Reshaping a nanobody against a Streblomastix condensin subunit

A histidine stands out from a helix at the heart of this site, flanked by leucines and other greasy side chains, with an arginine in a loop nearby. The target is the condensin complex subunit 1 C-terminal domain-containing protein of Streblomastix strix, possibly just one domain of it, and the binder is a nanobody. Every structure and binding outcome here is predicted by computation, not measured.

Target sequence: MKECNGLDSIMTLFNANINKESKDLAAISLSHLYRGQEIKDKSHKEIIAYLKTLINDPNEQIKESAKNGLQDLAGNSINKAEIEADGFAIPK

Starting nanobody: EVQLVESGGGLVQAGGSLRLFCAASGFTVSTYAMAWLRQAPGKRREWVALILYDGLTLYADSVKDRFTISRDNAKNTVSLQMNSLKPEDTAIYFCARLWGLDVDLWGQGTQVTVSS

Predicted structure:
């Protein structure tokens, strides 16, 4: 049985879609936590797609953290292919 | 030797405040996501707050607006400011370094007891 320390609730928070603030921070948190790792969750496509919407967010800290998150995930080739689907360019 | 050492725990009355400190050695806190977790007697361990390497923070609903996680990169420490404390906040509080959704380094824990 899985050790219950509650950290998987961050994935649940993303999926719950309660409000923009919590969803933004959950997606960014997951991208930073999984840097260079394949996200082993069926929500990985939704997380990546959501991060892409944040790279133009009017909140500067959210925008920069989302860009960093996409760069972090792109250290893994599977994530990179998902990010670059349909010609998306990973921000500088 | 990599380690985390918590301090600042103690006994406090409900409505009071307490500040916990976590000193890291052997690694730089600003290059990791760091978290505070807690475990009350007879309960599962739960995360409380985390701070990402770029400074963004996330809080559990039960402590949002009452607790503040912060980081002092010069001292290589992570802190937890706890305000408006309630008896249900009574727990052992652990500082943690995160990797994926796992804790890869735990502190020893510090006891916080909130009396009515």
């Amino acid at each position: 049985m899985k050790e219950c320390n509650g950290l998987d609730s961050i994935m649940t928070l993303f999926n719950a879609n309660i409000n923009k603030e919590s969803k933004d921070l959950a997606a960014i948190s997951l991208s930073h936590l999984y840097r260079g790792q394949e996200i082993k969750d069926k929500s990985h496509k939704e997380i990546i797609a959501y991060l892409k919407t944040l790279i133009n967010d009017p909140n500067e800290q959210i925008k920069e953290s989302a860009k960093n998150g996409l760069q972090d995930l792109a250290g893994n080739s599977i994530n990179k292919a998902e990010i670059e689907a349909d010609g998306f360019a990973i921000p500088k | 030797e990599v380690q985390l050492v918590e301090s600042g725990g103690g006994l406090v009355q409900a409505g009071g405040s307490l500040r916990l400190f976590c000193a890291a050695s052997g690694f730089t806190v600003s290059t990791y996501a760091m978290a505070w977790l807690r475990q009350a007697p007879g309960k599962r361990r739960e995360w409380v707050a985390l701070i990402l390497y770029d400074g963004l923070t996330l809080y559990a609903d039960s402590v949002k607006d009452r607790f503040t996680i912060s980081r002092d990169n010069a001292k290589n420490t992570v802190s937890l400011q706890m305000n408006s404390l309630k008896p249900e906040d009574t727990a052992i509080y652990f500082c943690a370094r995160l990797w994926g959704l796992d804790v890869d380094l735990w502190g020893q824990g510090t006891q916080v007891t909130v009396s009515s």

Numbering is sequential along each chain, not by an antibody scheme. In the starting model, the binder's CDR2 loop lies against target His32 and its neighbours, while CDR3 reaches target Leu33, Tyr34 and Arg35. Framework Trp47 of the binder packs on target Gly6, Leu7 and Ile10 and hydrogen-bonds to the backbone there. Each round makes swaps in the nanobody's best version so far, the current lead.

1. The first round pairs G100S with V103W in CDR3. Gly100 makes a backbone hydrogen bond with target Leu33, and Val103 grazes target Asn5 and Leu7. Versus the starting design, this variant is predicted to be the weaker binder. It finds no reliable pose, so neither swap can be singled out.

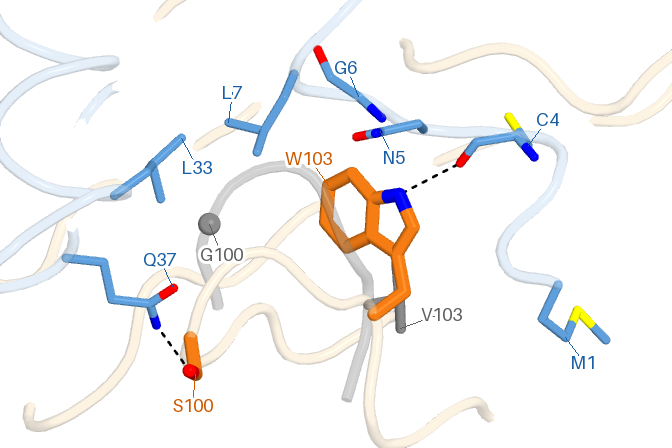
V103W and G100S near target Asn5, Leu7, Leu33 and Gln37, with old side chains gray, new ones orange and target residues blue. Here and below, any dashes link polar atoms that lie close in one sampled model; the text follows the consensus of the predictions, so the two can differ.

2. G100S now comes with L52F in CDR2, where Leu52 rests on target Ile28, Ser29 and His32. The pair greatly strengthens the predicted association and becomes the current lead. Phe52 covers target Ser29, His32 and Leu33, Ser100 keeps the backbone bond, and binder Asp54 gains hydrogen bonds to target His32 and Asn68. A flat ring may suit this patch better than a branched chain, though this round cannot divide the credit.

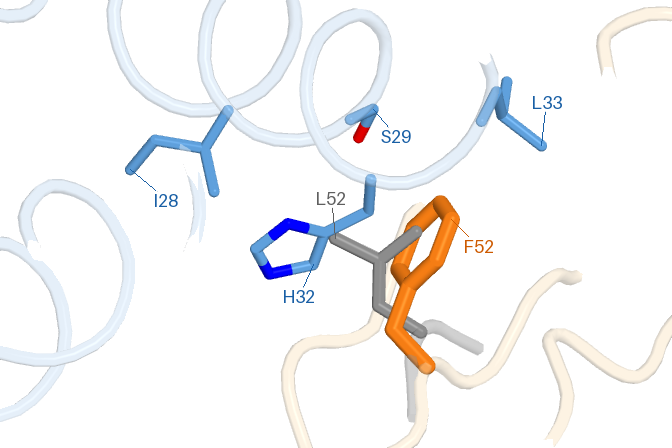
L52F beside target Ile28, Ser29, His32 and Leu33.

3. T31E alters a CDR1 residue whose backbone hydrogen-bonds to target Arg35. What it does, basically, is leave predicted binding as it was, and the lead stays. Glu31 only brushes the arginine: an opposite charge nearby does not guarantee a salt bridge.

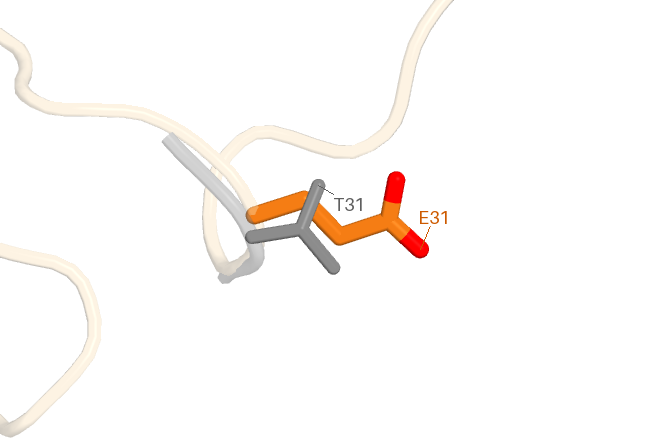
T31E, with no target residue close enough to be drawn.

4. F52Y adds a hydroxyl to the ring lying on target Ser29, His32 and Leu33. Versus the current lead, the variant is expected to bind far more weakly. Tyr52 keeps those neighbours and even hydrogen-bonds to Ser29. That bond perhaps fails to repay the cost of taking a polar group out of water.

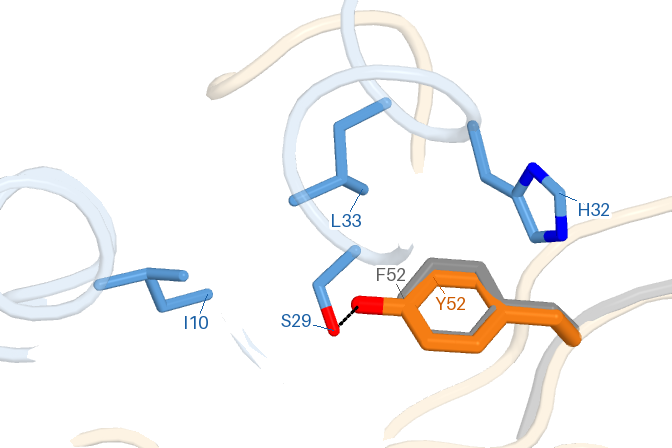
F52Y among target Ile10, Ser29, His32 and Leu33.

5. L58N and S100W change a leucine that packs on target Ile10 and Leu25 and a serine backbone-bonded to target Leu33. Together they sharply weaken the modelled association, and no dependable pose emerges. Lost hydrophobic contact at 58 or crowding at 100 could be responsible.

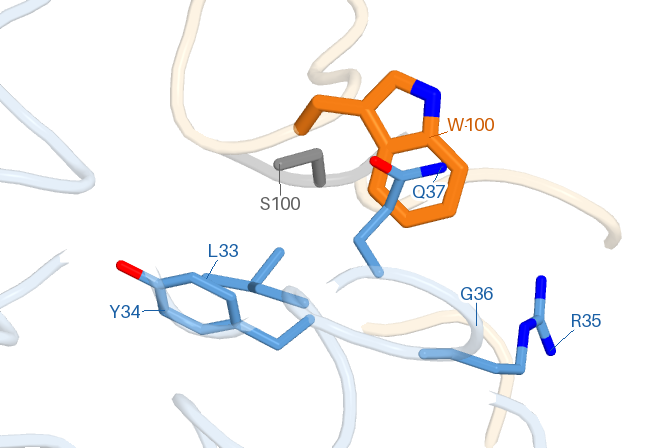
S100W near target Leu33, Tyr34, Arg35 and Gln37.

6. Y53R replaces a CDR2 tyrosine that packs on target His32, Asn68 and Asp72 and hydrogen-bonds to the last. Its effect is to reduce predicted binding heavily. Arg53 forms a salt bridge with Asp72 but also sits against the like charge of target Arg35, and binder Asp54 stops packing on His32. Repulsion and the loss of the ring probably outweigh the new bridge.

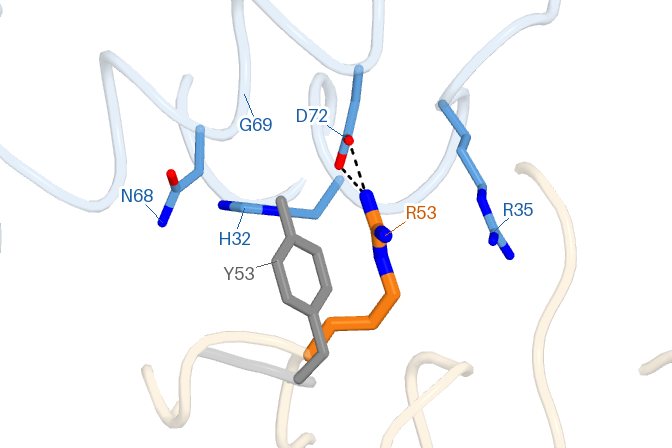
Y53R amid target His32, Arg35, Asn68 and Asp72.

7. D54N and D102I each remove a negative charge. Asp54 hydrogen-bonds to target His32, Ser65 and Asn68, whereas Asp102 skims target Lys2 and Leu7. The variant is predicted to be a much weaker binder than the lead, with no trustworthy pose. Turning an acceptor oxygen into an amide donor may upset the network at 54, but the other swap could also matter.

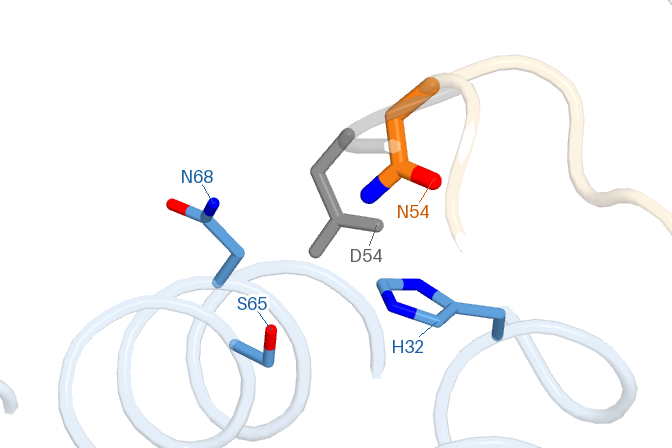
D54N facing target His32, Ser65 and Asn68.

8. V103W returns alone, replacing a valine in faint contact with target Asn5. Relative to the lead, it strengthens the computed association and is carried forward. Trp103 packs on target Asn5 and Leu7 and hydrogen-bonds to the backbone of Cys4, although binder Leu101 lets go of Leu7. The indole apparently spans a gap that valine cannot. This design differs from the round 1 variant only by L52F, so the phenylalanine matters in this combination.

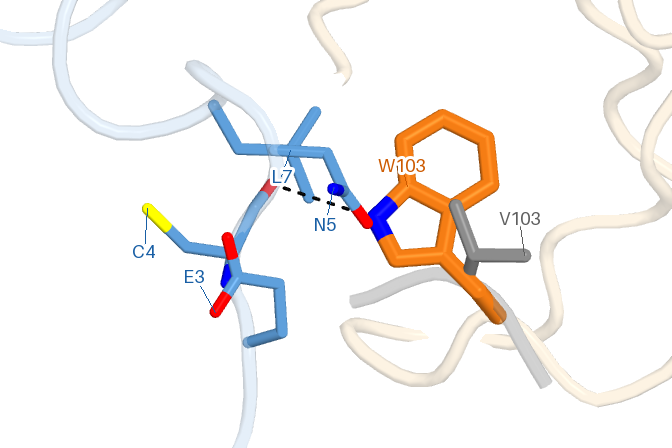
V103W alongside target Glu3, Cys4, Asn5 and Leu7.

9. L56I and S100F come together. Leu56 lies on target Leu25 and Ile28, and Ser100 now hydrogen-bonds to target Gln37 and the Leu33 backbone. What the pair does is cut predicted binding steeply. Ile56 additionally reaches target Gln61 and Ser65, while Phe100 leans on target Arg35 and Gln37 without the serine's bonds. Binder Trp47 also loses its original bonds to target Asn5 and Gly6, though it makes another to Asn5, suggesting a shifted fit.

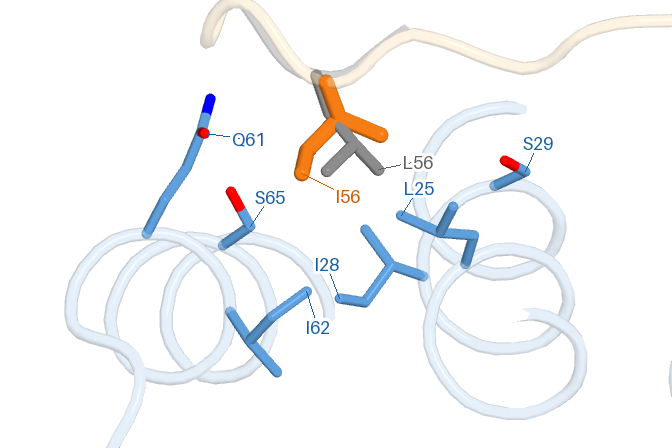
L56I near target Leu25, Ile28, Gln61 and Ser65.

10. L56F puts a ring in place of the leucine on target Leu25 and Ile28. Versus the lead, this is a far weaker binder in the prediction. Phe56 keeps both partners and adds target Ser65, so the contacts do not explain the drop. The spot may simply favor leucine's shape.

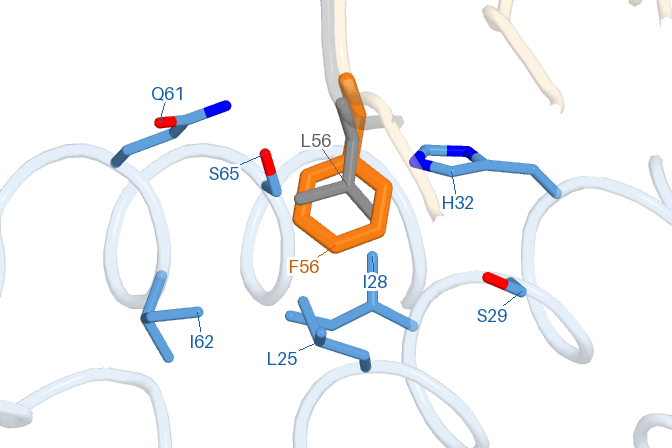
L56F with target Leu25, Ile28, His32 and Ser65.

11. S100L changes only the serine bonded to target Leu33 and Gln37. It weakens the predicted association. Leu100 packs on target Arg35 and Gln37 and bonds to Gln37 through its backbone, but the Leu33 bond goes, and binder Trp47 loosens its hold on target Asn5 and Leu7. A larger, greasy side chain seems ill suited to this polar loop.

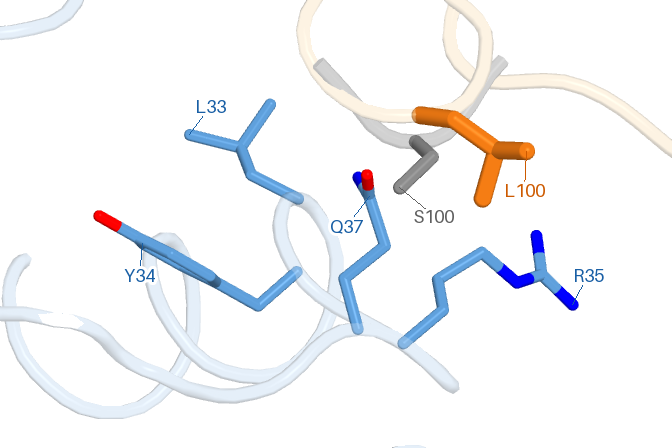
S100L beside target Leu33, Tyr34, Arg35 and Gln37.

12. F52H and S100D alter the ring on target Ser29, His32 and Leu33 and the serine bonded to target Leu33 and Gln37. The result is a large fall in modelled binding. His52 retains the packing and bonds to Ser29, while Asp100 keeps only the Gln37 bond. The echo of Tyr52 suggests that polarity is unwelcome at 52, although Asp100 may contribute.

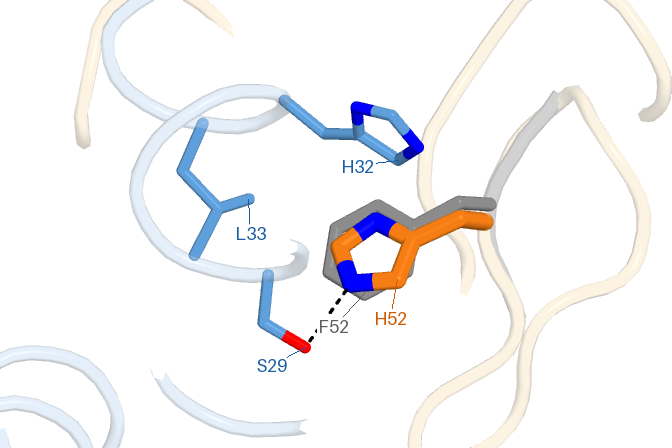
F52H against target Ser29, His32 and Leu33.

13. F52L restores the original leucine in place of the ring over target His32, and D102E lengthens an aspartate that now packs on target Lys2. The variant is expected to bind much more weakly than the lead. Its pose is uncertain, as in round 1, which also combined Leu52 with Ser100 and Trp103. Losing the ring is a plausible cause, though Glu102 is not cleared.

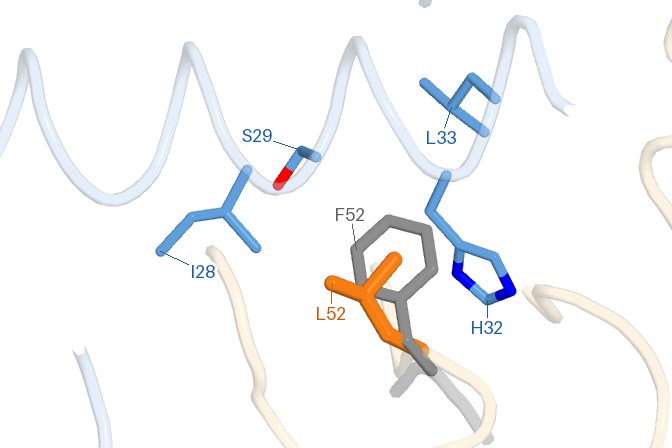
F52L near target Ile28, Ser29, His32 and Leu33.

14. Y53F removes the hydroxyl from a tyrosine that packs on target His32 and Asp72 and hydrogen-bonds to the aspartate. It greatly weakens the computed association, leaving no convincing pose. Read with round 6, this suggests that the position needs a ring and a hydrogen-bond donor together.

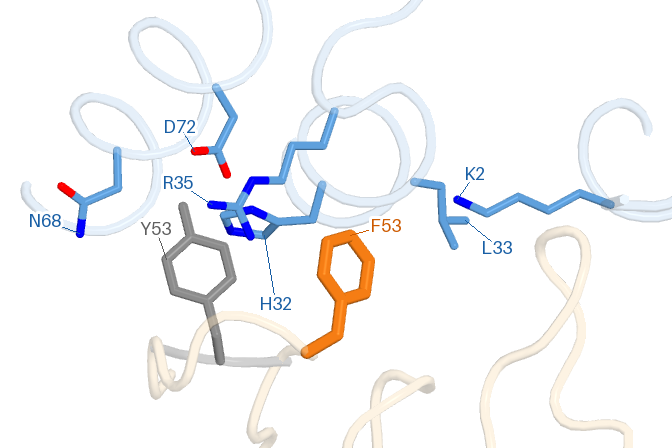
Y53F near target His32, Arg35, Asn68 and Asp72.

15. D102Y replaces the aspartate touching target Lys2. What it does is reduce predicted binding severely. With no settled pose, the cause is unclear. The aspartate may attract the lysine or help shape CDR3; charge alone may not suffice, given the glutamate variant of round 13.

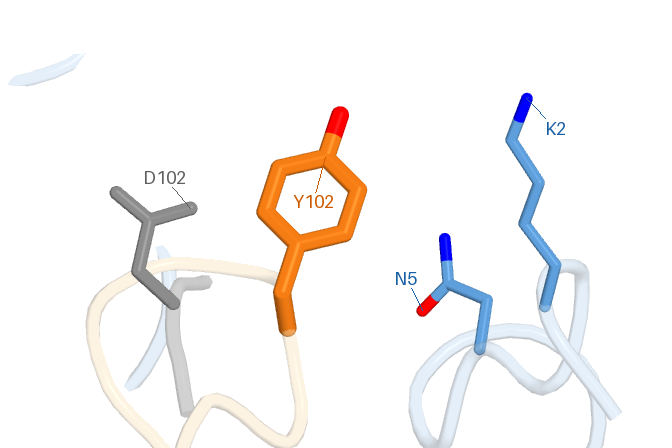
D102Y near target Lys2 and Asn5.

16. T57N changes a CDR2 threonine that hardly reaches target Leu25. Versus the lead, the variant is modelled as a far weaker binder. Asn57 is just as peripheral, yet binder Trp47 loses its bonds to target Asn5 and Gly6, and binder Leu37 leaves Asn5. The effect is probably indirect, perhaps through the shape of the strand carrying Leu56 and Leu58.

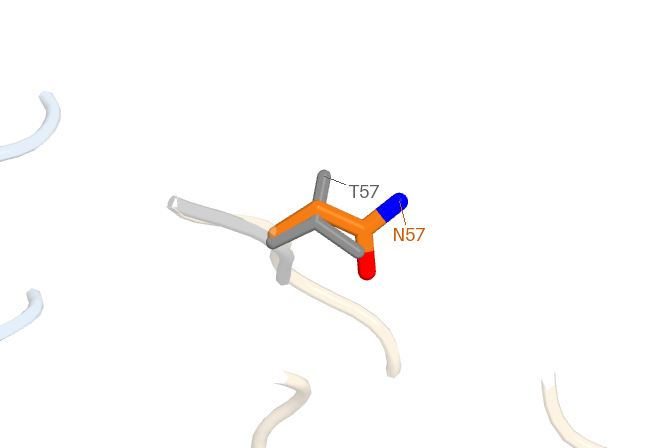
T57N, with no target residue near enough to appear.

17. F52Q and S100T revisit the ring on target Ser29, His32 and Leu33 and the serine bonded to target Leu33 and Gln37. They weaken the predicted association by a wide margin. Gln52 bonds to the Ser29 backbone but packs only on His32, Thr100 makes just glancing contact, and binder Trp47 again loses its backbone bonds. Reduced coverage at 52 and an awkward branch at 100 are both possible causes.

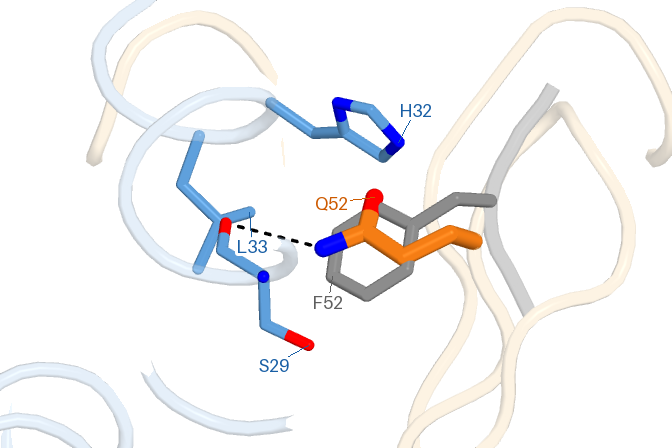
F52Q beside target Ser29, His32 and Leu33.

18. A33D changes a CDR1 alanine with no steady target contact, and L101W a CDR3 leucine resting on target Leu33 and Tyr34. What the pair does is boost predicted binding, and it becomes the current lead. Asp33 forms a salt bridge with target Arg35. Trp101 spreads over target Leu7, Leu30, Leu33 and Tyr34 and hydrogen-bonds to the Leu33 backbone, while binder Ser100 gives up a bond to target Gln37. Charge pairing and fuller hydrophobic packing could both help, but neither swap is tested alone.

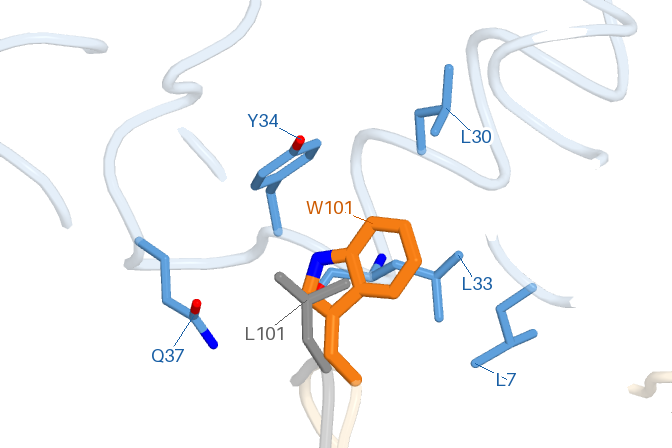
L101W among target Leu7, Leu30, Leu33 and Tyr34.

19. F52Q and W101F replace the ring on target Ser29, His32 and Leu33 and the indole on target Leu7, Leu30, Leu33 and Tyr34. Versus the lead, the variant is predicted to bind far more weakly, and it has no reliable pose. Phe101 lacks the indole's hydrogen-bond donor, but Gln52 also featured in round 17's decline, so the cause remains open.

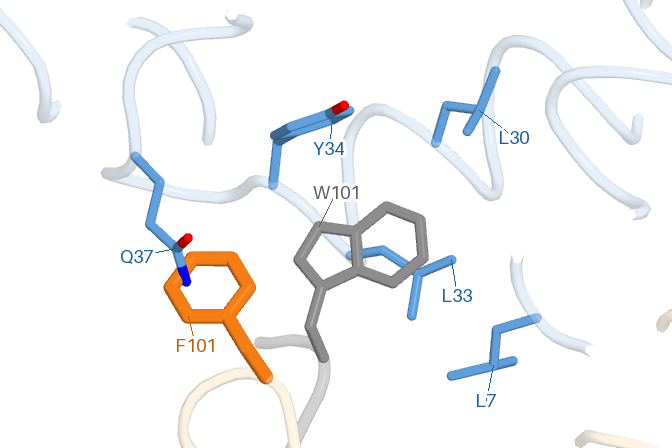
W101F, overlaid on the earlier design's pose, near target Leu7, Leu30, Leu33 and Tyr34.

The best design overall is that of round 18, carrying A33D, L52F, G100S, L101W and V103W. It has a confidently modelled interface and is predicted to bind far better than the start.

Final nanobody: EVQLVESGGGLVQAGGSLRLFCAASGFTVSTYDMAWLRQAPGKRREWVALIFYDGLTLYADSVKDRFTISRDNAKNTVSLQMNSLKPEDTAIYFCARLWSWDWDLWGQGTQVTVSS

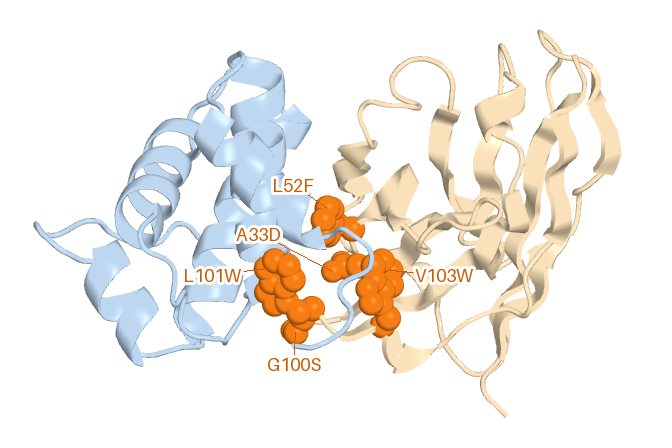
The final complex, with the target pale blue, the binder pale orange and side chains that differ from the start as orange spheres.

The predictions favor a binder that surrounds target His32 with a nonpolar ring at 52, tyrosine at 53 to reach target Asp72, and aspartate at 54 for target His32, Ser65 and Asn68. Binder leucines at 56 and 58 cover the hydrophobic stretch by target Leu25. Around target Leu7, large aromatics that also hydrogen-bond are favored: binder Trp47, Trp101 and Trp103. Beside target Arg35, the best model places an aspartate at 33 and a small serine at 100, though neither is tested in isolation as a gain.

The predictions argue against polar groups at binder position 52, arginine or phenylalanine at 53, a ring at 56 and bulk at 100. They also favor keeping binder Thr57 and Asp102, slight as their contacts look. An added hydrogen bond or salt bridge appears worthwhile only when the surrounding fit survives.